Sequence edits in a minibinder against an archaeal nucleotidyltransferase domain protein

The target was a polymerase beta nucleotidyltransferase domain-containing protein from Archaea.

Target sequence: MMTLLKNNAAKILTVFSLSPGSRLNRKTLQEKTKMNNIILDKTINQLVNFNFLSKDKNFFLLNFKNKETRDILKIISEDYNKLKQMPLYSYFMILDIFEEISKIKNIGNVYLFGSYSKLIFKENSDIDFAVVSEKVNKKEVNKTIQKLEKRFNKKIEMHFFTKEFYKNKKDPLVKEIIQQGVKLN

Starting binder sequence: MSKKEKLKKIQNMVEELFEQLAELEEKLDKAGLATNNPEIREKYDDFGMFLLDVLDKVDEEEKQ

Here is the predicted structure of the unmutated complex.
């Protein structure tokens, strides 16, 4: 169930979690999630088939009578609150970036920090991530990041650390990541 | 009235409120009130979240 409800389902359920009483049509869901139309339709159908959503003509609604729906919405809300309810487009972008980074072998611990984690980012702000790993292939990470930078038209800065990160608490950058960043995994 | 019956009545009332909330949203949208007044949209969404919280509390009480 959770593997099926990763980013695609999570995006749709996040939109509904912010408007639990709403009837949303397909167009509104596409506009808010920016999902590919084929993927959007497939994901909506799965959520209906699993009873997380109900369909009423051209509208979709939360199936709030289903306790499993309410339970998953708590998880969805906790995840969104962890990133301080940042604007949805930015939140979904962070989810997509993290999903691709997570596919990299030995990626280790991943933190979001900087202006995005503090909610002071602007249109031209860099997105700052920290990776704490002994074994990650930095070239593979940088190649993945270059593709993501083109996809989102954003600069993504990756900061690599070993396990010494946890011992270097006096380092100003380490302090910022620990104190003001968000661990994504 | 038993505890189980009282909790079910609350659940039914919340269900009716969600149905009314969906109708209200449609009317607010047609009138442009939600689009032109972000505060109205915010309070509408907060009310939906409150209704979900009520259902969660009912679920907790039923397990006791």
């Amino acid at each position: 169930m959770m593997t099926l409800l990763k980013n695609n389902a999570a995006k749709i359920l996040t939109v509904f979690s912010l408007s639990p009483g709403s009837r949303l049509n397909r167009k509104t869901l596409q506009e808010k999630t920016k999902m590919n139309n084929i993927i959007l339709d497939k994901t909506i159908n799965q959520l209906v088939n699993f009873n997380f959503l109900s369909k009423d003509k051209n509208f979709f609604l939360l199936n709030f009578k289903n306790k499993e729906t309410r339970d998953i919405l708590k998880i969805i809300s906790e995840d969104y609150n962890k990133l301080k309810q940042m604007p949805l487009y930015s939140y979904f972008m962070i989810l997509d970036i993290f999903e691709e980074i997570s596919k990299i072998k030995n990626i280790g611990n991943v933190y979001l920090f900087g202006s995005y984690s503090k909610l002071i980012f602007k249109e031209n702000s860099d997105i700052d991530f920290a990776v704490v790993s002994e074994k990650v292939n930095k070239k593979e990470v940088n190649k993945t990041i270059q593709k993501l930078e083109k996809r989102f038209n954003k600069k993504i800065e990756m900061h690599f650390f070993t396990k010494e990160f946890y011992k270097n608490k006096k380092d100003p950058l380490v302090k910022e990541i620990i104190q003001q960043g968000v661990k994504l995994n | 009235m038993s505890k189980k019956e009282k909790l079910k009545k609350i659940q039914n009332m919340v269900e009716e409120l969600f149905e009314q909330l969906a109708e209200l949203e449609e009317k607010l949208d047609k009138a442009g009130l939600a689009t032109n007044n972000p505060e109205i949209r915010e309070k509408y969404d907060d009310f939906g979240m409150f209704l979900l919280d009520v259902l969660d509390k009912v679920d907790e009480e039923e397990k006791q």

All structures and binding effects described here were inferred by computation, and none was observed experimentally.

Design 1. D59L replaced a helix 2 aspartate that lay against target K67 and formed a salt bridge with target R70. The design ranked lower than the starting baseline. It could not be placed reliably on the target, possibly because leucine offered this basic patch no complementary charge.

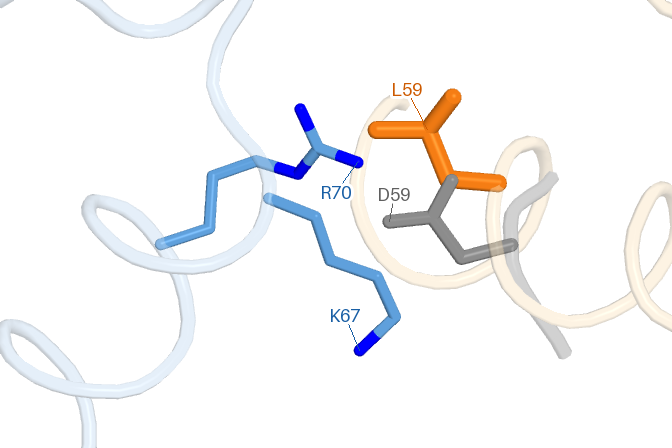
D59L near target K67 and R70, with the variant laid onto the earlier pose, the old side chain gray, the new one orange and target residues blue. Only one of the repeated predictions is pictured each time, with dashes for its possible hydrogen bonds; the discussion ignores those that don't recur across predictions.

Design 2. L55F changed a helix 2 leucine that rested on target R70. A predicted gain made this the baseline. The ring reached target F64 as well as R70, probably burying more nonpolar surface. The binder also shifted, bringing its A22 onto target G21 and S22.

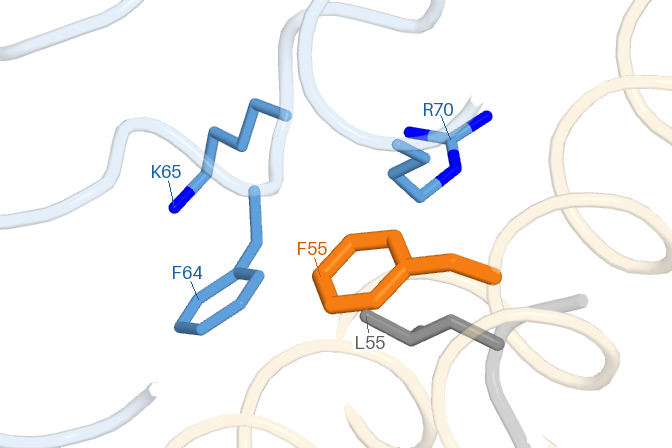
L55F with target F64, K65 and R70.

Design 3. E19Y altered a helix 1 glutamate that only grazed target G21. The edit was predicted to improve binding and was kept. Tyrosine lay against target G21 and L61, and binder E25 gained a hydrogen bond to target S19. A flat ring plausibly covered the exposed glycine better than a carboxylate.

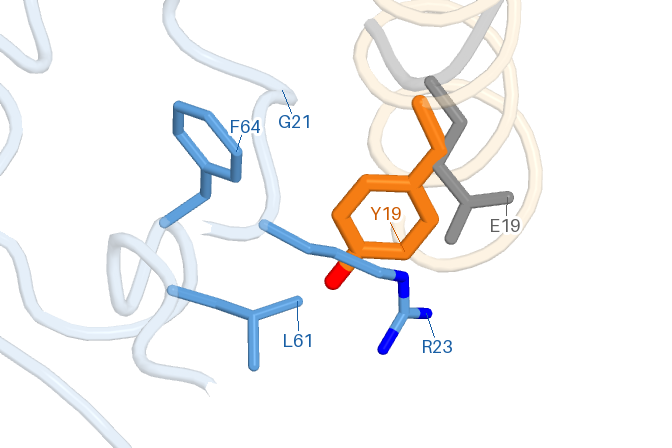
E19Y with target G21, R23, L61 and F64.

Design 4. M49F exchanged a helix 2 methionine that now leaned on target K74. The design scored below the baseline. Phenylalanine touched target K74 and S77, while binder A22 lost contact with target S22. The rigid ring may have disturbed the fit in this background.

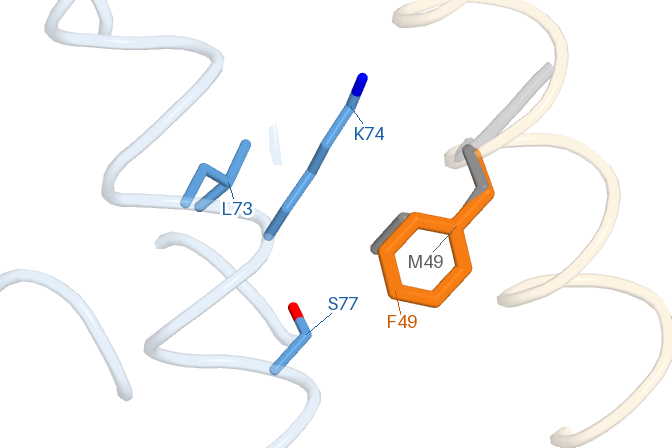
M49F with target L73, K74 and S77.

Design 5. E25N, L52A, D53N and F55N were combined. E25 had hydrogen-bonded to target S19, and D53 had paired with target K74. L52 and F55 had shared target F64 and R70, also touching K74 and K65, respectively. The predicted loss was large, and no dependable binding geometry emerged. Removing both nonpolar bulk and negative charge probably cost too much, although no edit could be singled out.

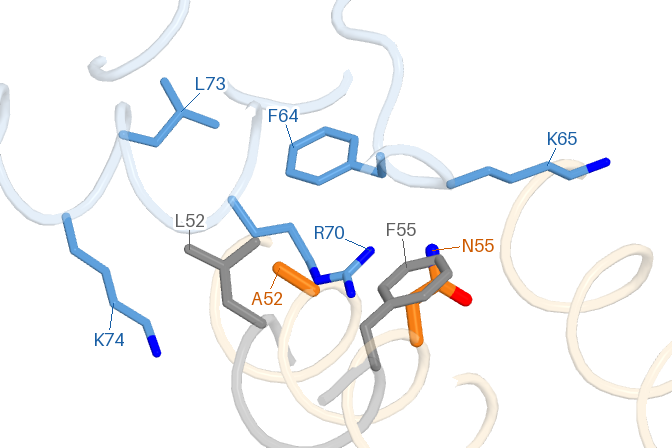
L52A and F55N with target F64, K65, R70, L73 and K74.

Design 6. F18N, E25R, R41K and D56E came together. On the target, F18 had covered P20 and F64, E25 had bonded to S19, R41 had bonded to the L18 backbone, and D56 had formed salt bridges with K67, R70 and K74. The design ranked far lower, and its placement was uncertain. Lost nonpolar contact and the charge reversal at position 25 were both plausible causes.

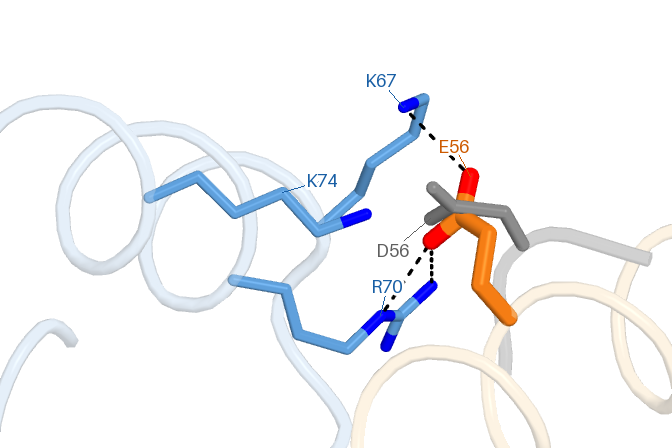
D56E with target K67, R70 and K74.

Design 7. Y19L, E25A and D45E changed the residues contacting target G21 and L61, S19, and Q85, respectively. They were predicted to impair binding severely. E45 retained the hydrogen bond to target Q85, but L19 and A25 made only marginal contact, and binder R41 lost its bond to the target backbone. Weaker anchoring of helix 1 was a likely explanation.

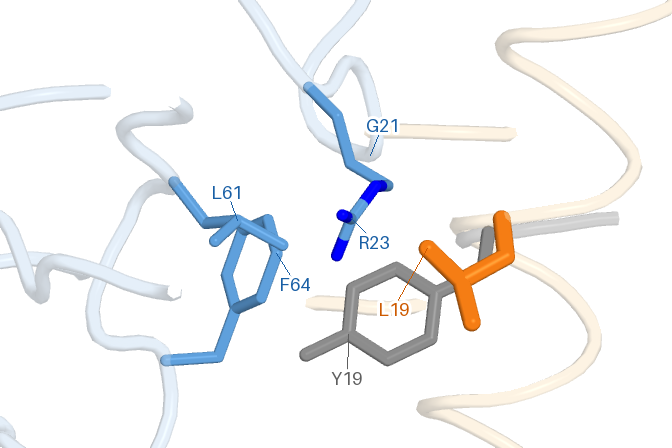
Y19L with target G21, R23, L61 and F64.

Design 8. D59S replaced the aspartate paired with target R70. The edit was predicted to destabilize the complex. Serine scarcely reached the arginine. Together with D59L, this suggested that the position needed negative charge and that polarity alone was insufficient.

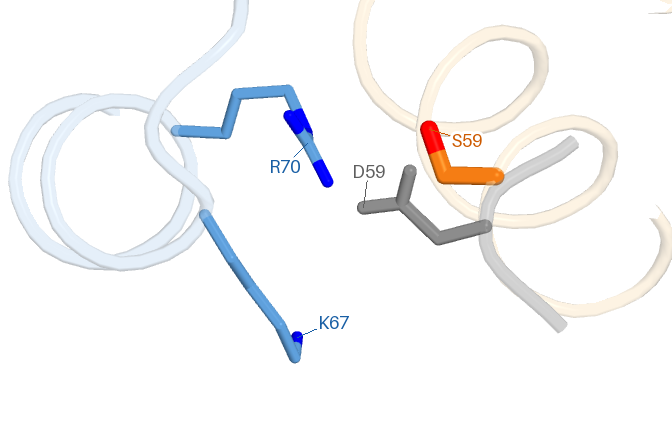
D59S with target K67 and R70.

Design 9. Y19E, D45E and M49L altered side chains that met target G21 and L61, Q85, and K74, respectively. The combination ranked lower. E45 added a hydrogen bond to target N81, but E19 and L49 only brushed the target. Reversing the favorable edit of design 3 probably contributed.

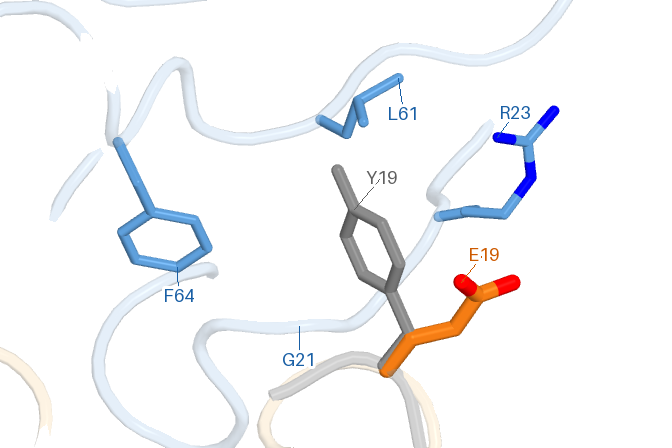
Y19E with target G21, R23, L61 and F64.

Design 10. A22Q changed a helix 1 alanine nestled against target G21 and S22. The design scored far below the baseline. Glutamine contacted target G21 and L61 in a shifted complex, where binder Y19 had left those residues for target F64 and binder E25 had lost its hydrogen bond. The site appeared too tight for a long side chain.

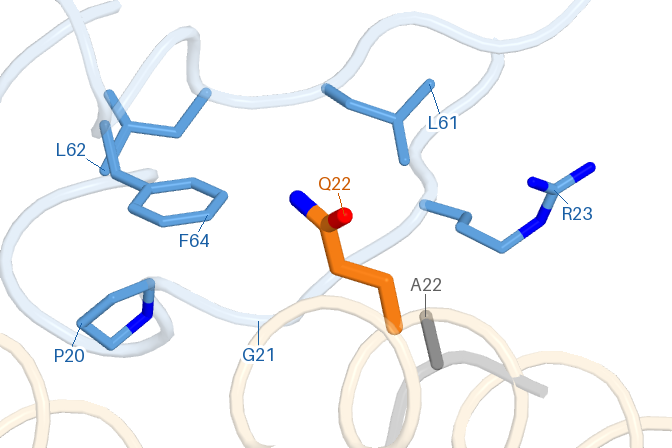
A22Q with target P20, G21, R23, L61, L62 and F64, with the old binder laid onto the new pose.

Design 11. A22S edited the same alanine beside target G21 and S22. The ranking was essentially unchanged, and the baseline stood. Serine preserved the packing and hydrogen-bonded to target S19 and the backbone of G21 and S22. A small residue evidently fitted, but the new bonds may only have repaid the cost of removing water from the hydroxyl.

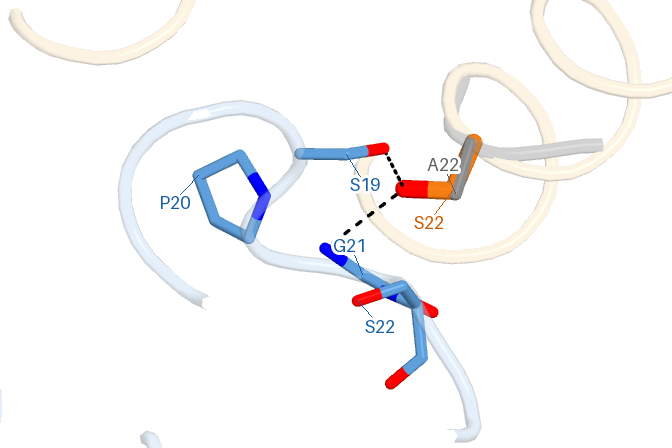
A22S with target S19, P20, G21 and S22.

Design 12. Y19W replaced the tyrosine lying over target G21 and L61. A predicted loss followed. Tryptophan rested on target R23 instead, suggesting that the larger ring did not fit the surface tyrosine had occupied.

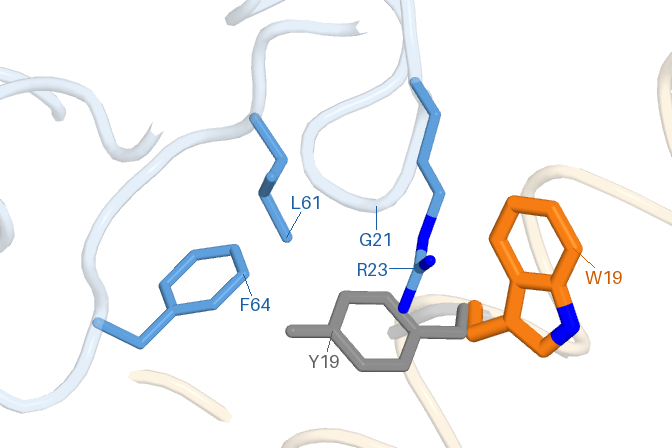
Y19W with target G21, R23, L61 and F64.

Design 13. E15I, D45N, G48M and F55I were introduced together. E15 had touched target F64 and paired with K65, D45 had bonded to target Q85, G48 had lacked a persistent contact, and F55 had covered target F64, K65 and R70. The set was predicted to stabilize the complex and became the baseline. I15 lay on target F64 and K65, N45 bonded to target N81, M48 reached target P20, and I55 kept only target R70. New nonpolar packing may have outweighed the salt bridges that binder positions 15 and 56 lost to target K65 and K67, but no edit was isolated.

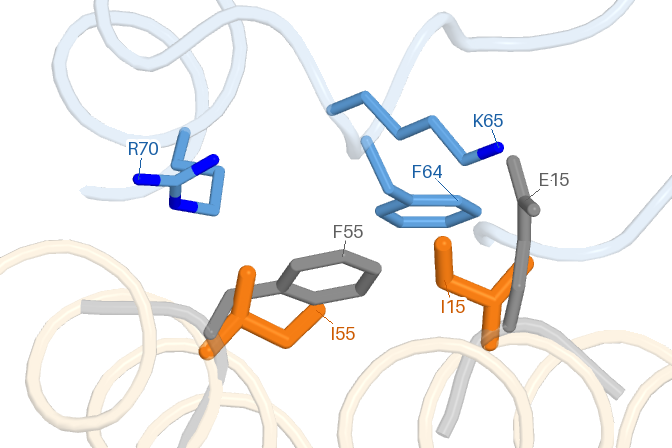
F55I and E15I with target F64, K65 and R70.

Design 14. Q11R, Y44L, M49F and L52I were combined. On the target, Q11 had skimmed K65, Y44 had touched P20, M49 had touched K74, and L52 had contacted F64, R70, L73 and K74. The design ranked lower. F49 spread across target S17, P20, L73 and S77, and I52 kept the leucine's partners. R11 and L44 made no lasting contact, and binder R41 lost its backbone bond. These mixed changes did not identify a cause.

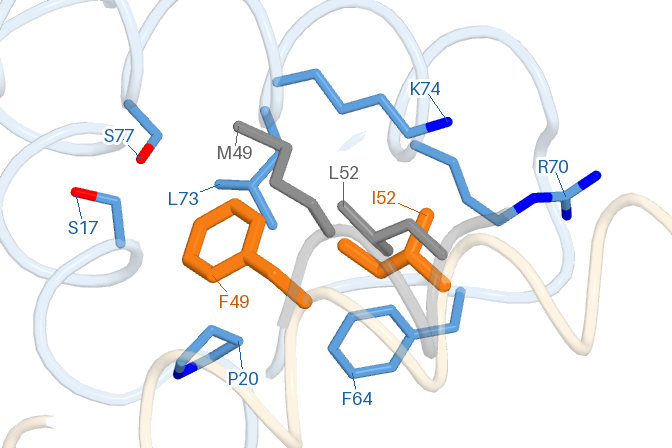
L52I and M49F with target S17, P20, F64, R70, L73, K74 and S77.

Design 15. F18V, Y44L and M49F changed residues resting on target P20 and F64, P20, and K74, respectively. The design scored above the baseline and replaced it. V18 kept target F64, L44 stood clear, and F49 covered target P20, L73, K74 and S77. Binder Y19 gained contact with target F64 and a hydrogen bond to the target L62 backbone. Since M49F had appeared in lower-ranking designs both alone and with Y44L, its value probably depended on context, perhaps on room opened near target P20 by F18V.

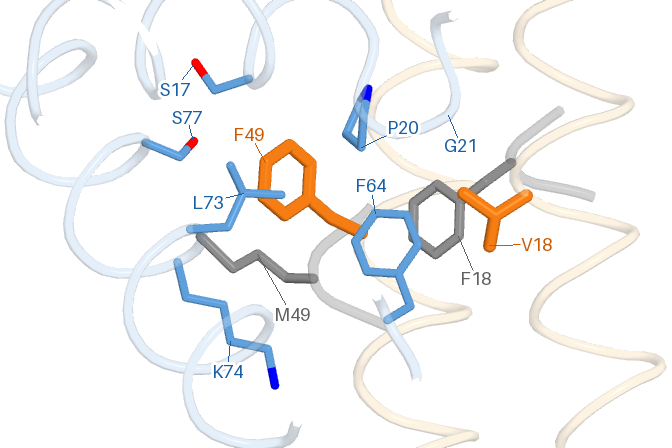
M49F and F18V with target S17, P20, G21, F64, L73, K74 and S77.

Design 16. L17A, L24I and L52I altered two helix 1 leucines without stable target contacts and the helix 2 leucine against target F64 and R70. The design ranked about level with the baseline, which was retained. A17 and I24 stayed off the interface, while I52 added target P20 to the existing contacts. The similar size and chemistry of isoleucine probably preserved the fit.

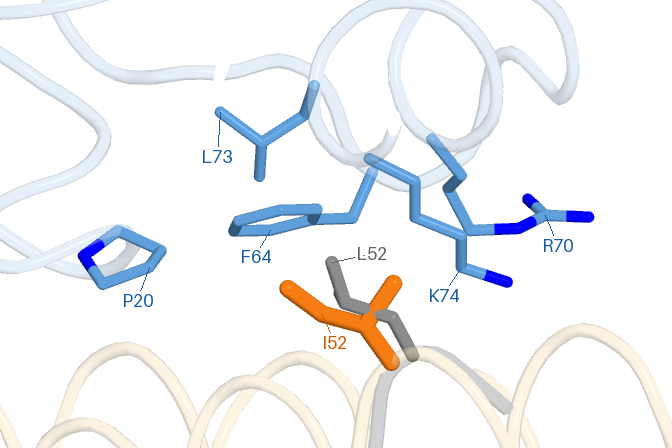
L52I with target P20, F64, R70, L73 and K74.

Design 15 was the best overall, ranking far above the start with a confidently predicted interface. It carried E15I, F18V, E19Y, Y44L, D45N, G48M, M49F and L55I.

Final binder sequence: MSKKEKLKKIQNMVIELVYQLAELEEKLDKAGLATNNPEIREKLNDFMFFLLDVIDKVDEEEKQ

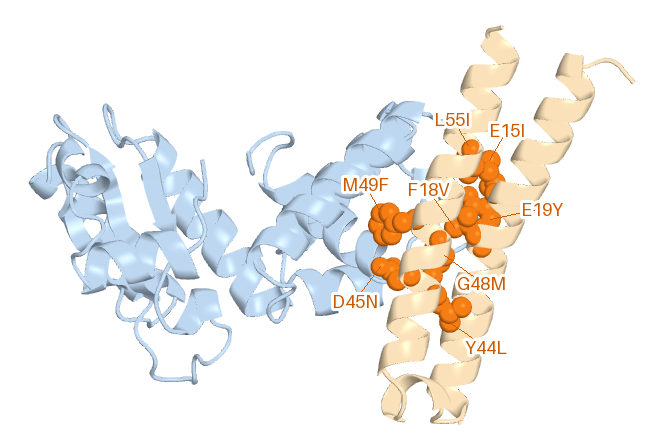
The final complex, with the target pale blue, the binder pale orange and side chains that differ from the start shown as orange spheres.

The predictions favored nonpolar coverage of target P20, F64, L73 and the aliphatic part of R70, supplied by binder I15, V18, M48, F49, L52 and I55. Phenylalanine at 49 was favored only in combination with other edits. Against the target loop around G21, the preferred binder residues were tyrosine at 19 and a small residue, alanine or serine, at 22, with E25 bonding to target S19. Target R70 and K74 were met by binder D53, D56 and D59, although only D59 was tested alone. The predictions argued against an uncharged residue at 59, a long side chain at 22, tryptophan or glutamate at 19, and combined edits that stripped away nonpolar packing and acidic contacts.